# Fitting a nanobody to a YutD family protein

A glutamate on a β-strand anchors this site on a YutD family protein from Amphibacillus. The starting nanobody's CDR3 loop rests against it and hydrogen-bonds to it through the loop's backbone, while CDR1 and CDR2 meet a nearby phenylalanine.

The target sequence: MMLEVEVEGQTYQVVENFKDGFQEKAFVERFSDILTKYDFIVGDWGYEQLRLKGFFDDQNTKASFDTKASTIDDYLYEYCNFGCAYFIVKRMG

The starting nanobody: QVQLQESGGGLVQAGGSLRLSCAVSGIAVDMLQMYWYRQAPGKQRELVAIITTAGTTDYADSAKGRFTISRDNTKNTVYLQMDNLKPEDTAVYYCNALRILKEYWGQGTQVTVSS

That glutamate is the target's Glu16. Numbering runs sequentially along each chain, without an antibody scheme. All structures and binding outcomes here are computed predictions, not measurements. Each trial mutates the current lead, meaning the best nanobody so far, and is judged against it.

## The loops around the target's Glu16 and Phe18

Does Arg99→Gln in CDR3 make a stronger binder, a weaker one, or no difference? The prediction is essentially no change. Arginine hydrogen-bonds to the target's Tyr86, whereas glutamine only grazes its Glu16, so that bond seems dispensable in this design. The starting nanobody remains the current lead.

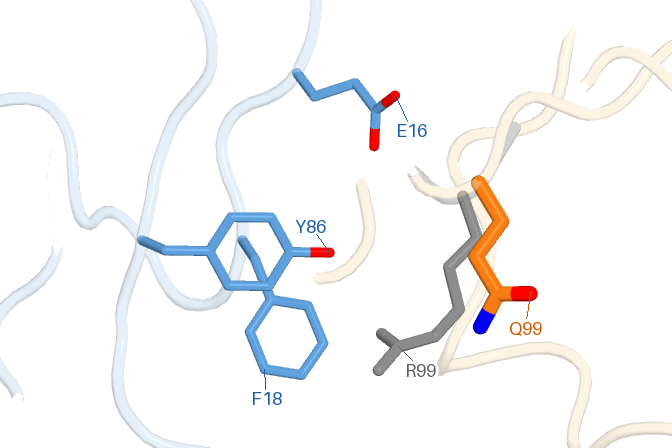
Arg99→Gln, with the old side chain in gray, the new one in orange, and the target's Glu16, Phe18 and Tyr86 in blue. Only one of the repeated predictions is pictured each time, with dashes for its possible hydrogen bonds; the discussion ignores those that don't recur across predictions.

Does Leu98→Arg, one position earlier, help or hurt? It hurts predicted binding. Leucine lies against the target's Glu16, and although arginine could in principle pair with that acid, the variant cannot be placed reliably. An opposite charge nearby does not guarantee a salt bridge.

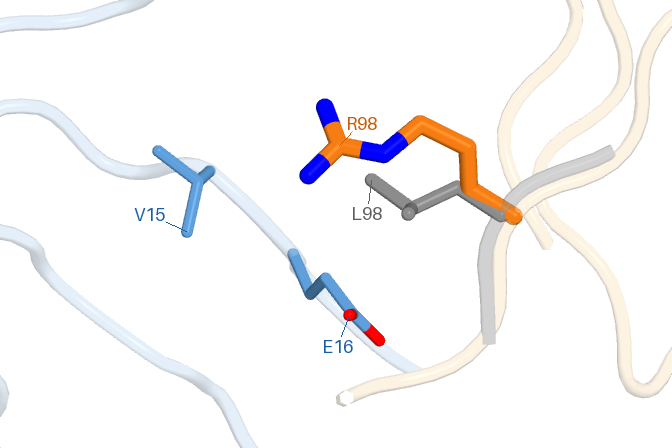
Leu98→Arg, overlaid on the earlier pose beside the target's Val15 and Glu16.

Where does the CDR2 pair Thr53→Leu and Ala54→Pro rank against the current lead? Below it, in predicted binding. Threonine touches the target's Phe18 and hydrogen-bonds to the backbone of its Lys19, a residue the alanine also contacts. The variant's placement is uncertain. Leucine removes a hydroxyl and proline constrains the loop, and either could be responsible.

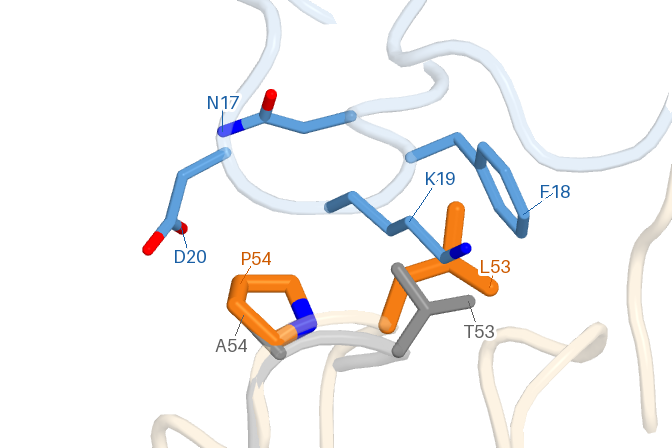
Thr53→Leu and Ala54→Pro, overlaid on the earlier pose near the target's Phe18 and Lys19.

What does Leu32→Ala in CDR1 do to binding? Predicted binding becomes much stronger, and this variant becomes the current lead. Neither side chain has a steady contact with the target. The neighboring Gln33, however, now packs against the target's Glu16 and hydrogen-bonds to the backbone of its Val15 and Asn17. Trimming the leucine may let CDR1 settle where that glutamine can reach the strand.

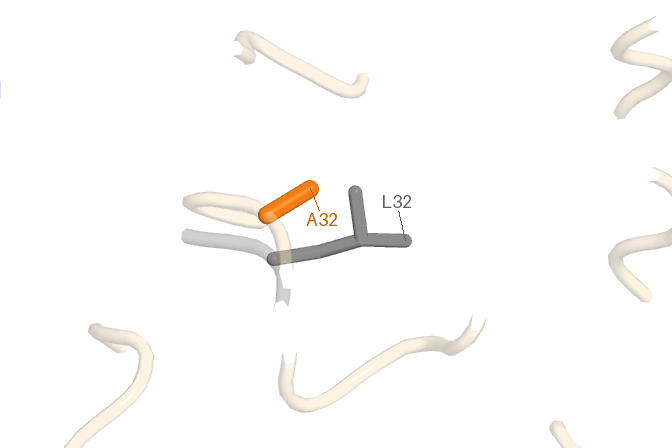
Leu32→Ala, with no target residue close enough to be drawn.

Is binding impaired by Leu98→Phe? Yes, the prediction is that it suffers badly. Where leucine rests against the target's Glu16, phenylalanine yields no dependable arrangement. Both are hydrophobic, so the ring's size or shape is a plausible cause.

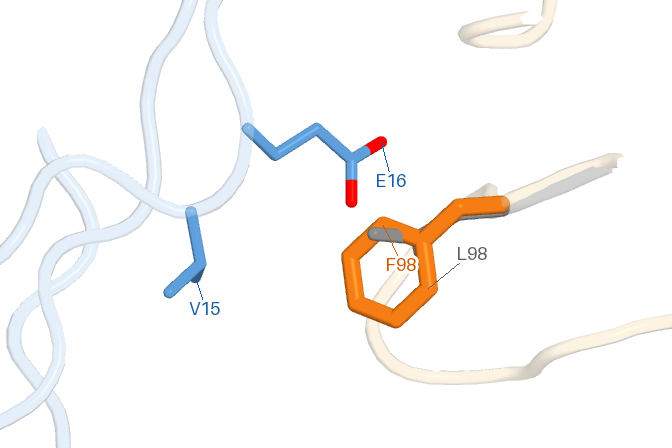
Leu98→Phe beside the target's Val15 and Glu16.

Is Leu98→Thr better, worse or a tie? It is predicted to be worse. The shorter threonine only brushes the target's Glu16, giving up leucine's packing. Together with arginine and phenylalanine, this suggests that the position suits a medium-sized aliphatic side chain.

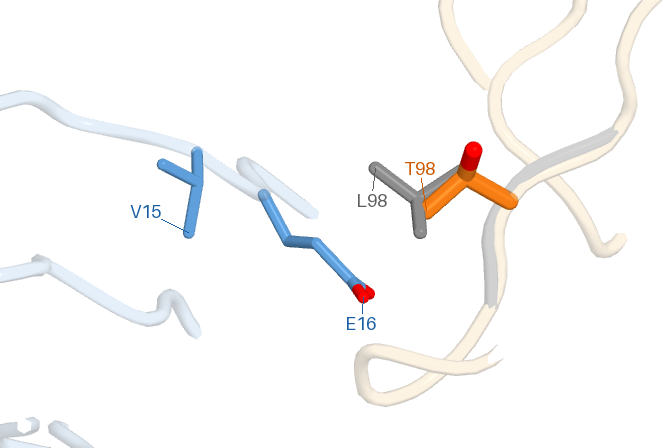
Leu98→Thr next to the target's Val15 and Glu16.

Does Thr53→Phe give a stronger binder, a weaker one, or no change? A much weaker one, by prediction. An aromatic ring might seem a natural partner for the target's Phe18, but no clear binding mode emerges. Phenylalanine adds bulk and has no hydroxyl to offer the backbone of the target's Lys19.

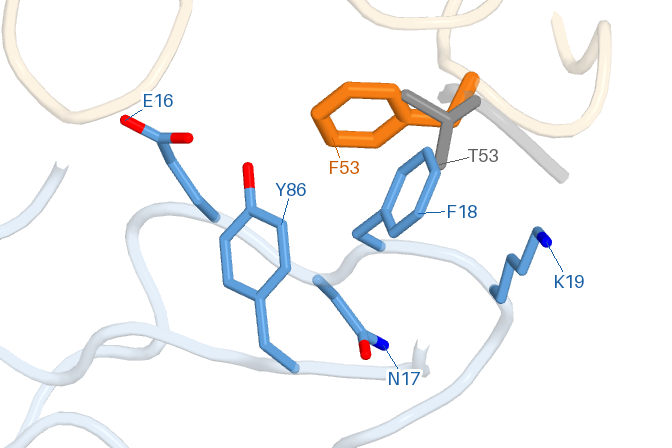
Thr53→Phe among the target's Asn17, Phe18 and Lys19.

## CDR3's hydrophobic contacts and the CDR2 turn

Does Leu101→Val help or hurt? It hurts modelled binding severely. Leucine reaches the target's Phe40 and Ile88 while its backbone hydrogen-bonds to the target's Glu16. The valine variant has no reliable pose, perhaps because a shorter side chain, branched close to the backbone, fits this hydrophobic patch poorly.

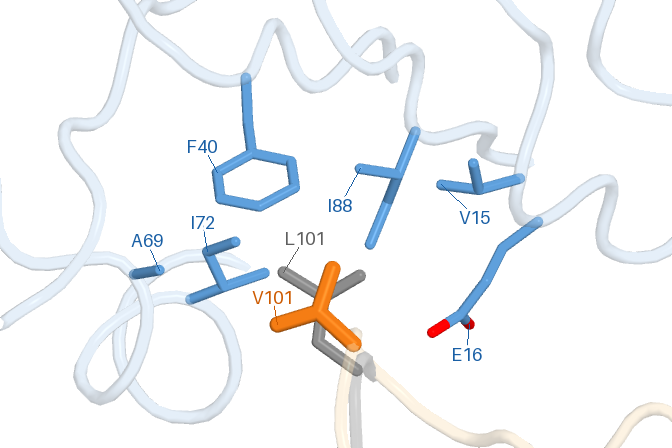
Leu101→Val with the target's Glu16, Phe40 and Ile88.

How does Arg99→Ile combined with Ile100→Arg rank against the current lead? Far below it in the predictions. Beforehand, the binder's Arg99 bonds to the target's Tyr86, and the binder's Ile100 lies along the target's helix at Ile72, Asp73 and Leu76. Swapping the charged and hydrophobic residues leaves the complex poorly defined, and neither mutation can be blamed alone.

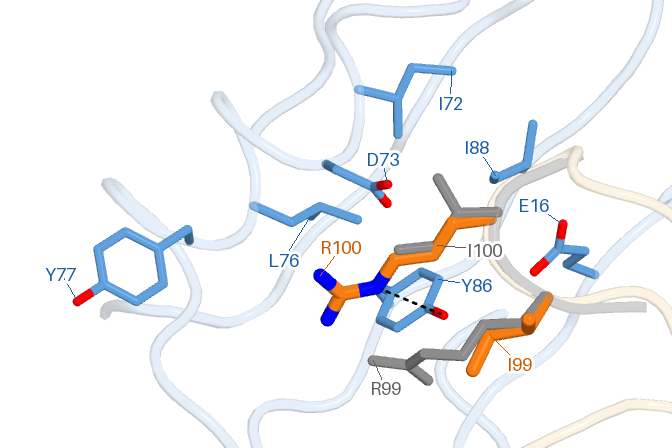
Arg99→Ile and Ile100→Arg near the target's Ile72, Asp73, Leu76 and Tyr86.

What follows from Thr53→Val? Binding is predicted to become much weaker, with no trustworthy pose. Valine has nearly threonine's shape, with a methyl in place of the hydroxyl, so it should still be able to touch the target's Phe18. That points to the hydrogen bond with the target's Lys19 backbone, which leucine and phenylalanine side chains cannot make either.

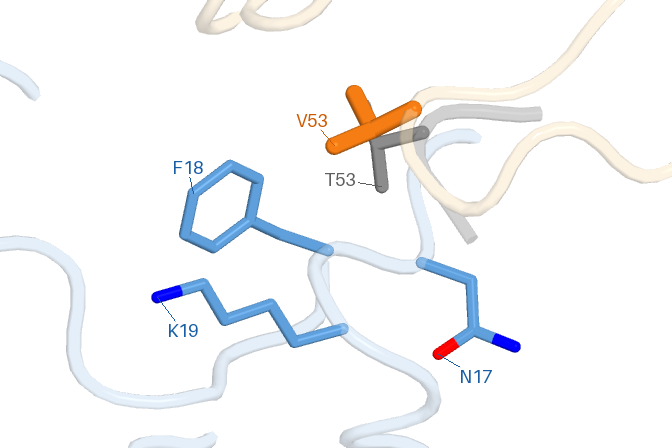
Thr53→Val beside the target's Asn17, Phe18 and Lys19.

## The target's N-terminus

Do Tyr35→Leu and Asp58→Tyr together impair binding? Not at all: predicted binding improves, and both mutations join the current lead. Tyr35 in CDR1 only skims the target's Met2 and Val15, and its replacement makes no lasting contact. In CDR2, Asp58 touches the target's Met1, while tyrosine covers both Met1 and Met2.

The binder's Gln33 and Ile50 also gain contact with the target's Met2. An aromatic face plausibly suits methionines better than a carboxylate does, though this trial cannot divide the credit between the mutations.

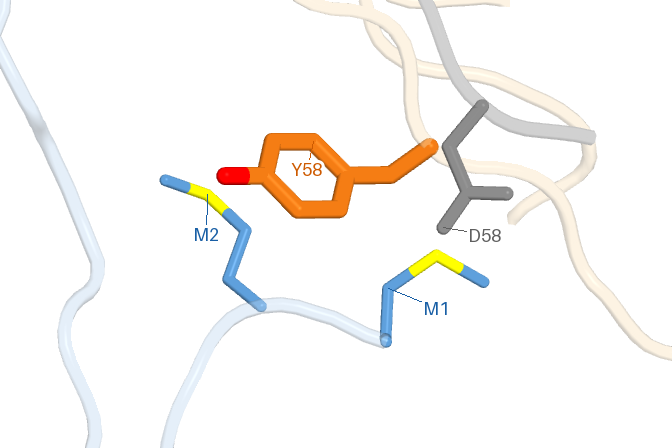
Asp58→Tyr with the target's Met1 and Met2.

## Between the target's strands and helix

Is Leu101→Arg better, worse or a tie? Far worse, according to the prediction. Leucine's fit against the target's Phe40 and Ile88 gives way to an uncertain placement. Burying a long, charged side chain among those hydrophobic residues is probably costly.

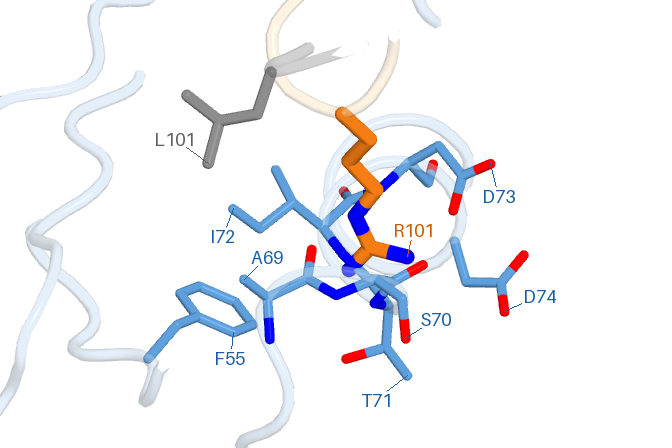
Leu101→Arg, overlaid on the earlier pose near the target's Ala69, Ile72 and Asp73.

Do Gln33→Arg and Leu101→His make the binder stronger, weaker or no different? Much weaker is the computed answer, and the variant has no well-defined pose. The pair disturbs both glutamine's hydrogen bonds to the target's strand and leucine's hydrophobic packing, so either mutation could explain the drop.

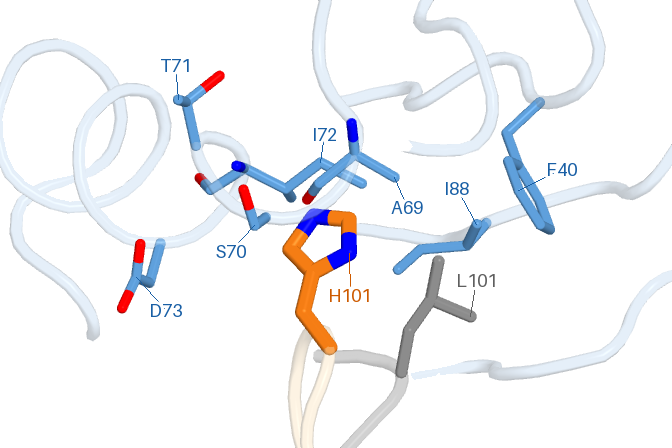
Leu101→His, overlaid on the earlier pose near the target's Phe40, Ile72 and Ile88.

Does Ile100→Ser help or hurt? It helps predicted binding greatly, and serine is carried forward in the current lead. Isoleucine contacts the target's Ile72, Asp73 and Leu76, of which serine keeps only Asp73. Its backbone, though, now hydrogen-bonds to the target's Tyr86 as well as Glu16.

Elsewhere, the binder's Lys102 gains contact with the target's Asp73, while the binder's Leu47 and Ile50 lose touch with the target's Met1. A small polar residue may let CDR3 seat its backbone more favorably, outweighing the lost packing.

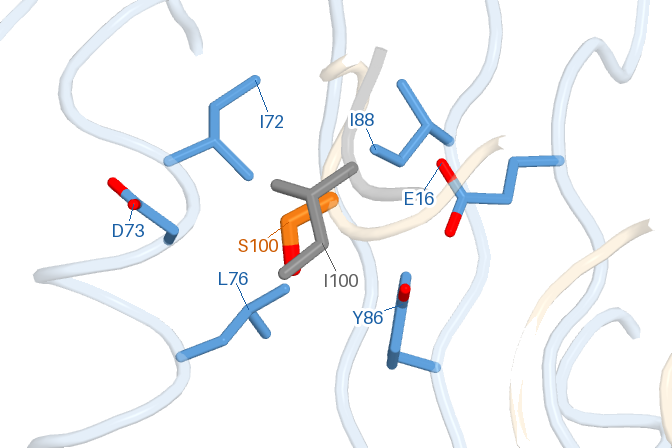
Ile100→Ser with the target's Glu16, Ile72, Asp73, Leu76 and Tyr86.

Where does Arg99→Asn rank against the current lead? Far below it in modelled binding. Arginine by now leans on the target's Phe18 as well as bonding to its Tyr86, and the asparagine variant cannot be positioned with confidence. Since glutamine is tolerated in the starting design, asparagine may be too short, or arginine may matter more in the altered interface.

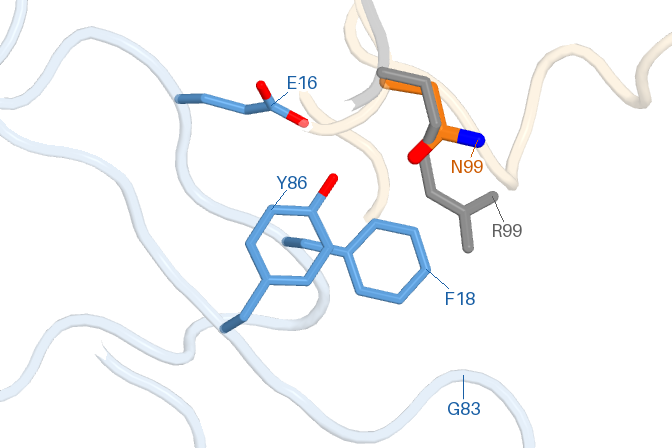
Arg99→Asn, overlaid on the earlier pose near the target's Phe18 and Tyr86.

## Across the site, from Met2 to the target's helix

What consequence does Gln33→Leu have? Binding is expected to become much weaker, and no convincing pose appears. Glutamine touches the target's Met2 and bonds to the backbone of its Val15 and Asn17. Leucine might suit the methionine, but its side chain cannot hydrogen-bond, which is the likely problem.

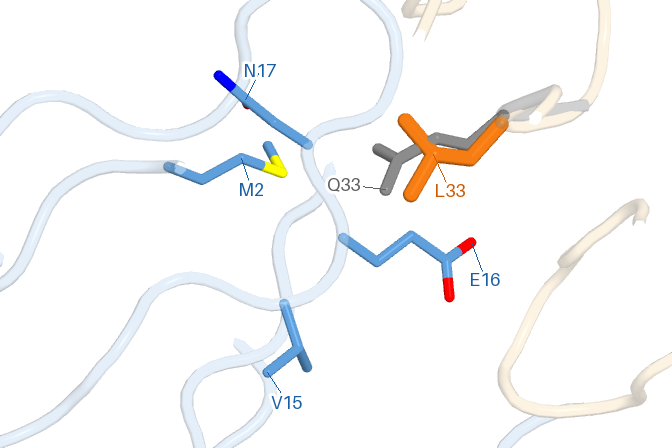
Gln33→Leu beside the target's Met2, Val15 and Asn17.

Is binding impaired by Ile50→Leu together with Ser100→Phe? Yes, heavily, in the prediction. Either residue at position 50 touches the target's Met2. Phenylalanine spreads over the target's Ile72, Asp73, Leu76 and Tyr86, keeping the backbone bond to Glu16 but losing the one to Tyr86.

The binder's Gln33 also parts from the target's Met2, and the binder's Lys102 from the target's Asp73. This fits a preference for a small residue at position 100, although Ile50→Leu may contribute.

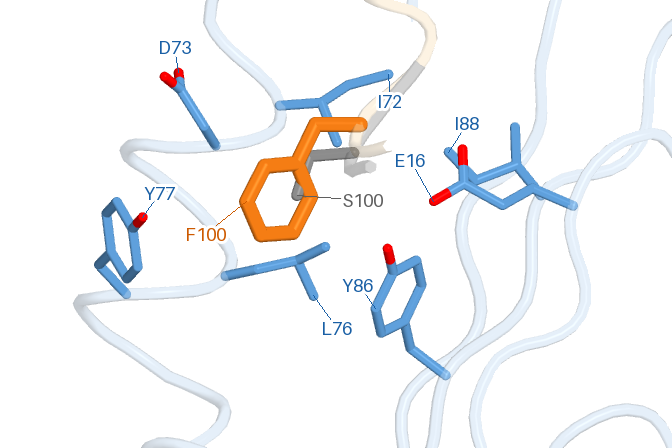
Ser100→Phe with the target's Ile72, Asp73, Leu76 and Tyr86.

Is Tyr58→Pro better, worse or a tie? Predicted binding is worse. In the current lead, tyrosine rests on the target's Met2. Proline touches the target's Met1 instead, and the binder's Gln33 also loses its Met2 contact. The ring may help hold that methionine in place, or proline may distort the binder's backbone.

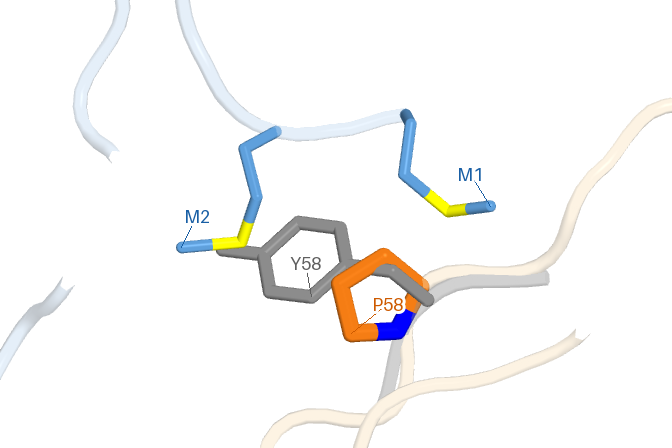
Tyr58→Pro beside the target's Met1 and Met2.

## What this target wants from a binder

The best design overall carries Leu32→Ala, Tyr35→Leu, Asp58→Tyr and Ile100→Ser, and is predicted to bind far better than the starting nanobody.

Its sequence: QVQLQESGGGLVQAGGSLRLSCAVSGIAVDMAQMLWYRQAPGKQRELVAIITTAGTTYYADSAKGRFTISRDNTKNTVYLQMDNLKPEDTAVYYCNALRSLKEYWGQGTQVTVSS

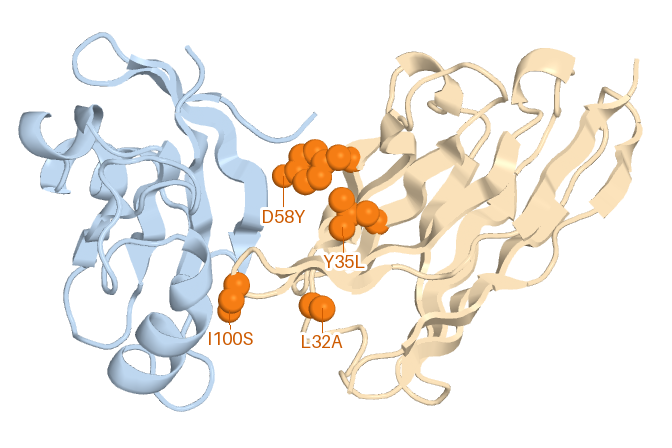
The final complex, with the target in pale blue, the binder in pale orange, and side chains that differ from the start as orange spheres.

The predictions favor polar side chains that reach the target's backbone: the binder's Gln33 for the target's Val15 and Asn17, and the binder's Thr53 for the target's Lys19. A small alanine at binder position 32 appears to help indirectly.

In CDR3, they favor Leu98 against the target's Glu16, and Leu101 against the target's Phe40, Ile72 and Ile88. Between those leucines, a long Arg99 spans the target's Phe18 and Tyr86, and a small Ser100 offers its backbone to the target's Glu16 and Tyr86. The binder's Lys102 adds a salt bridge to the target's Asp73, while the binder's Ile50 and Tyr58 give the target's Met2 a nonpolar surface.

They disfavor hydrophobic replacements at binder positions 33 and 53, asparagine at 99, proline at 58, and probably bulk at 100. At 98 and 101, both shorter and charged side chains fall behind leucine, as does an aromatic ring at 98.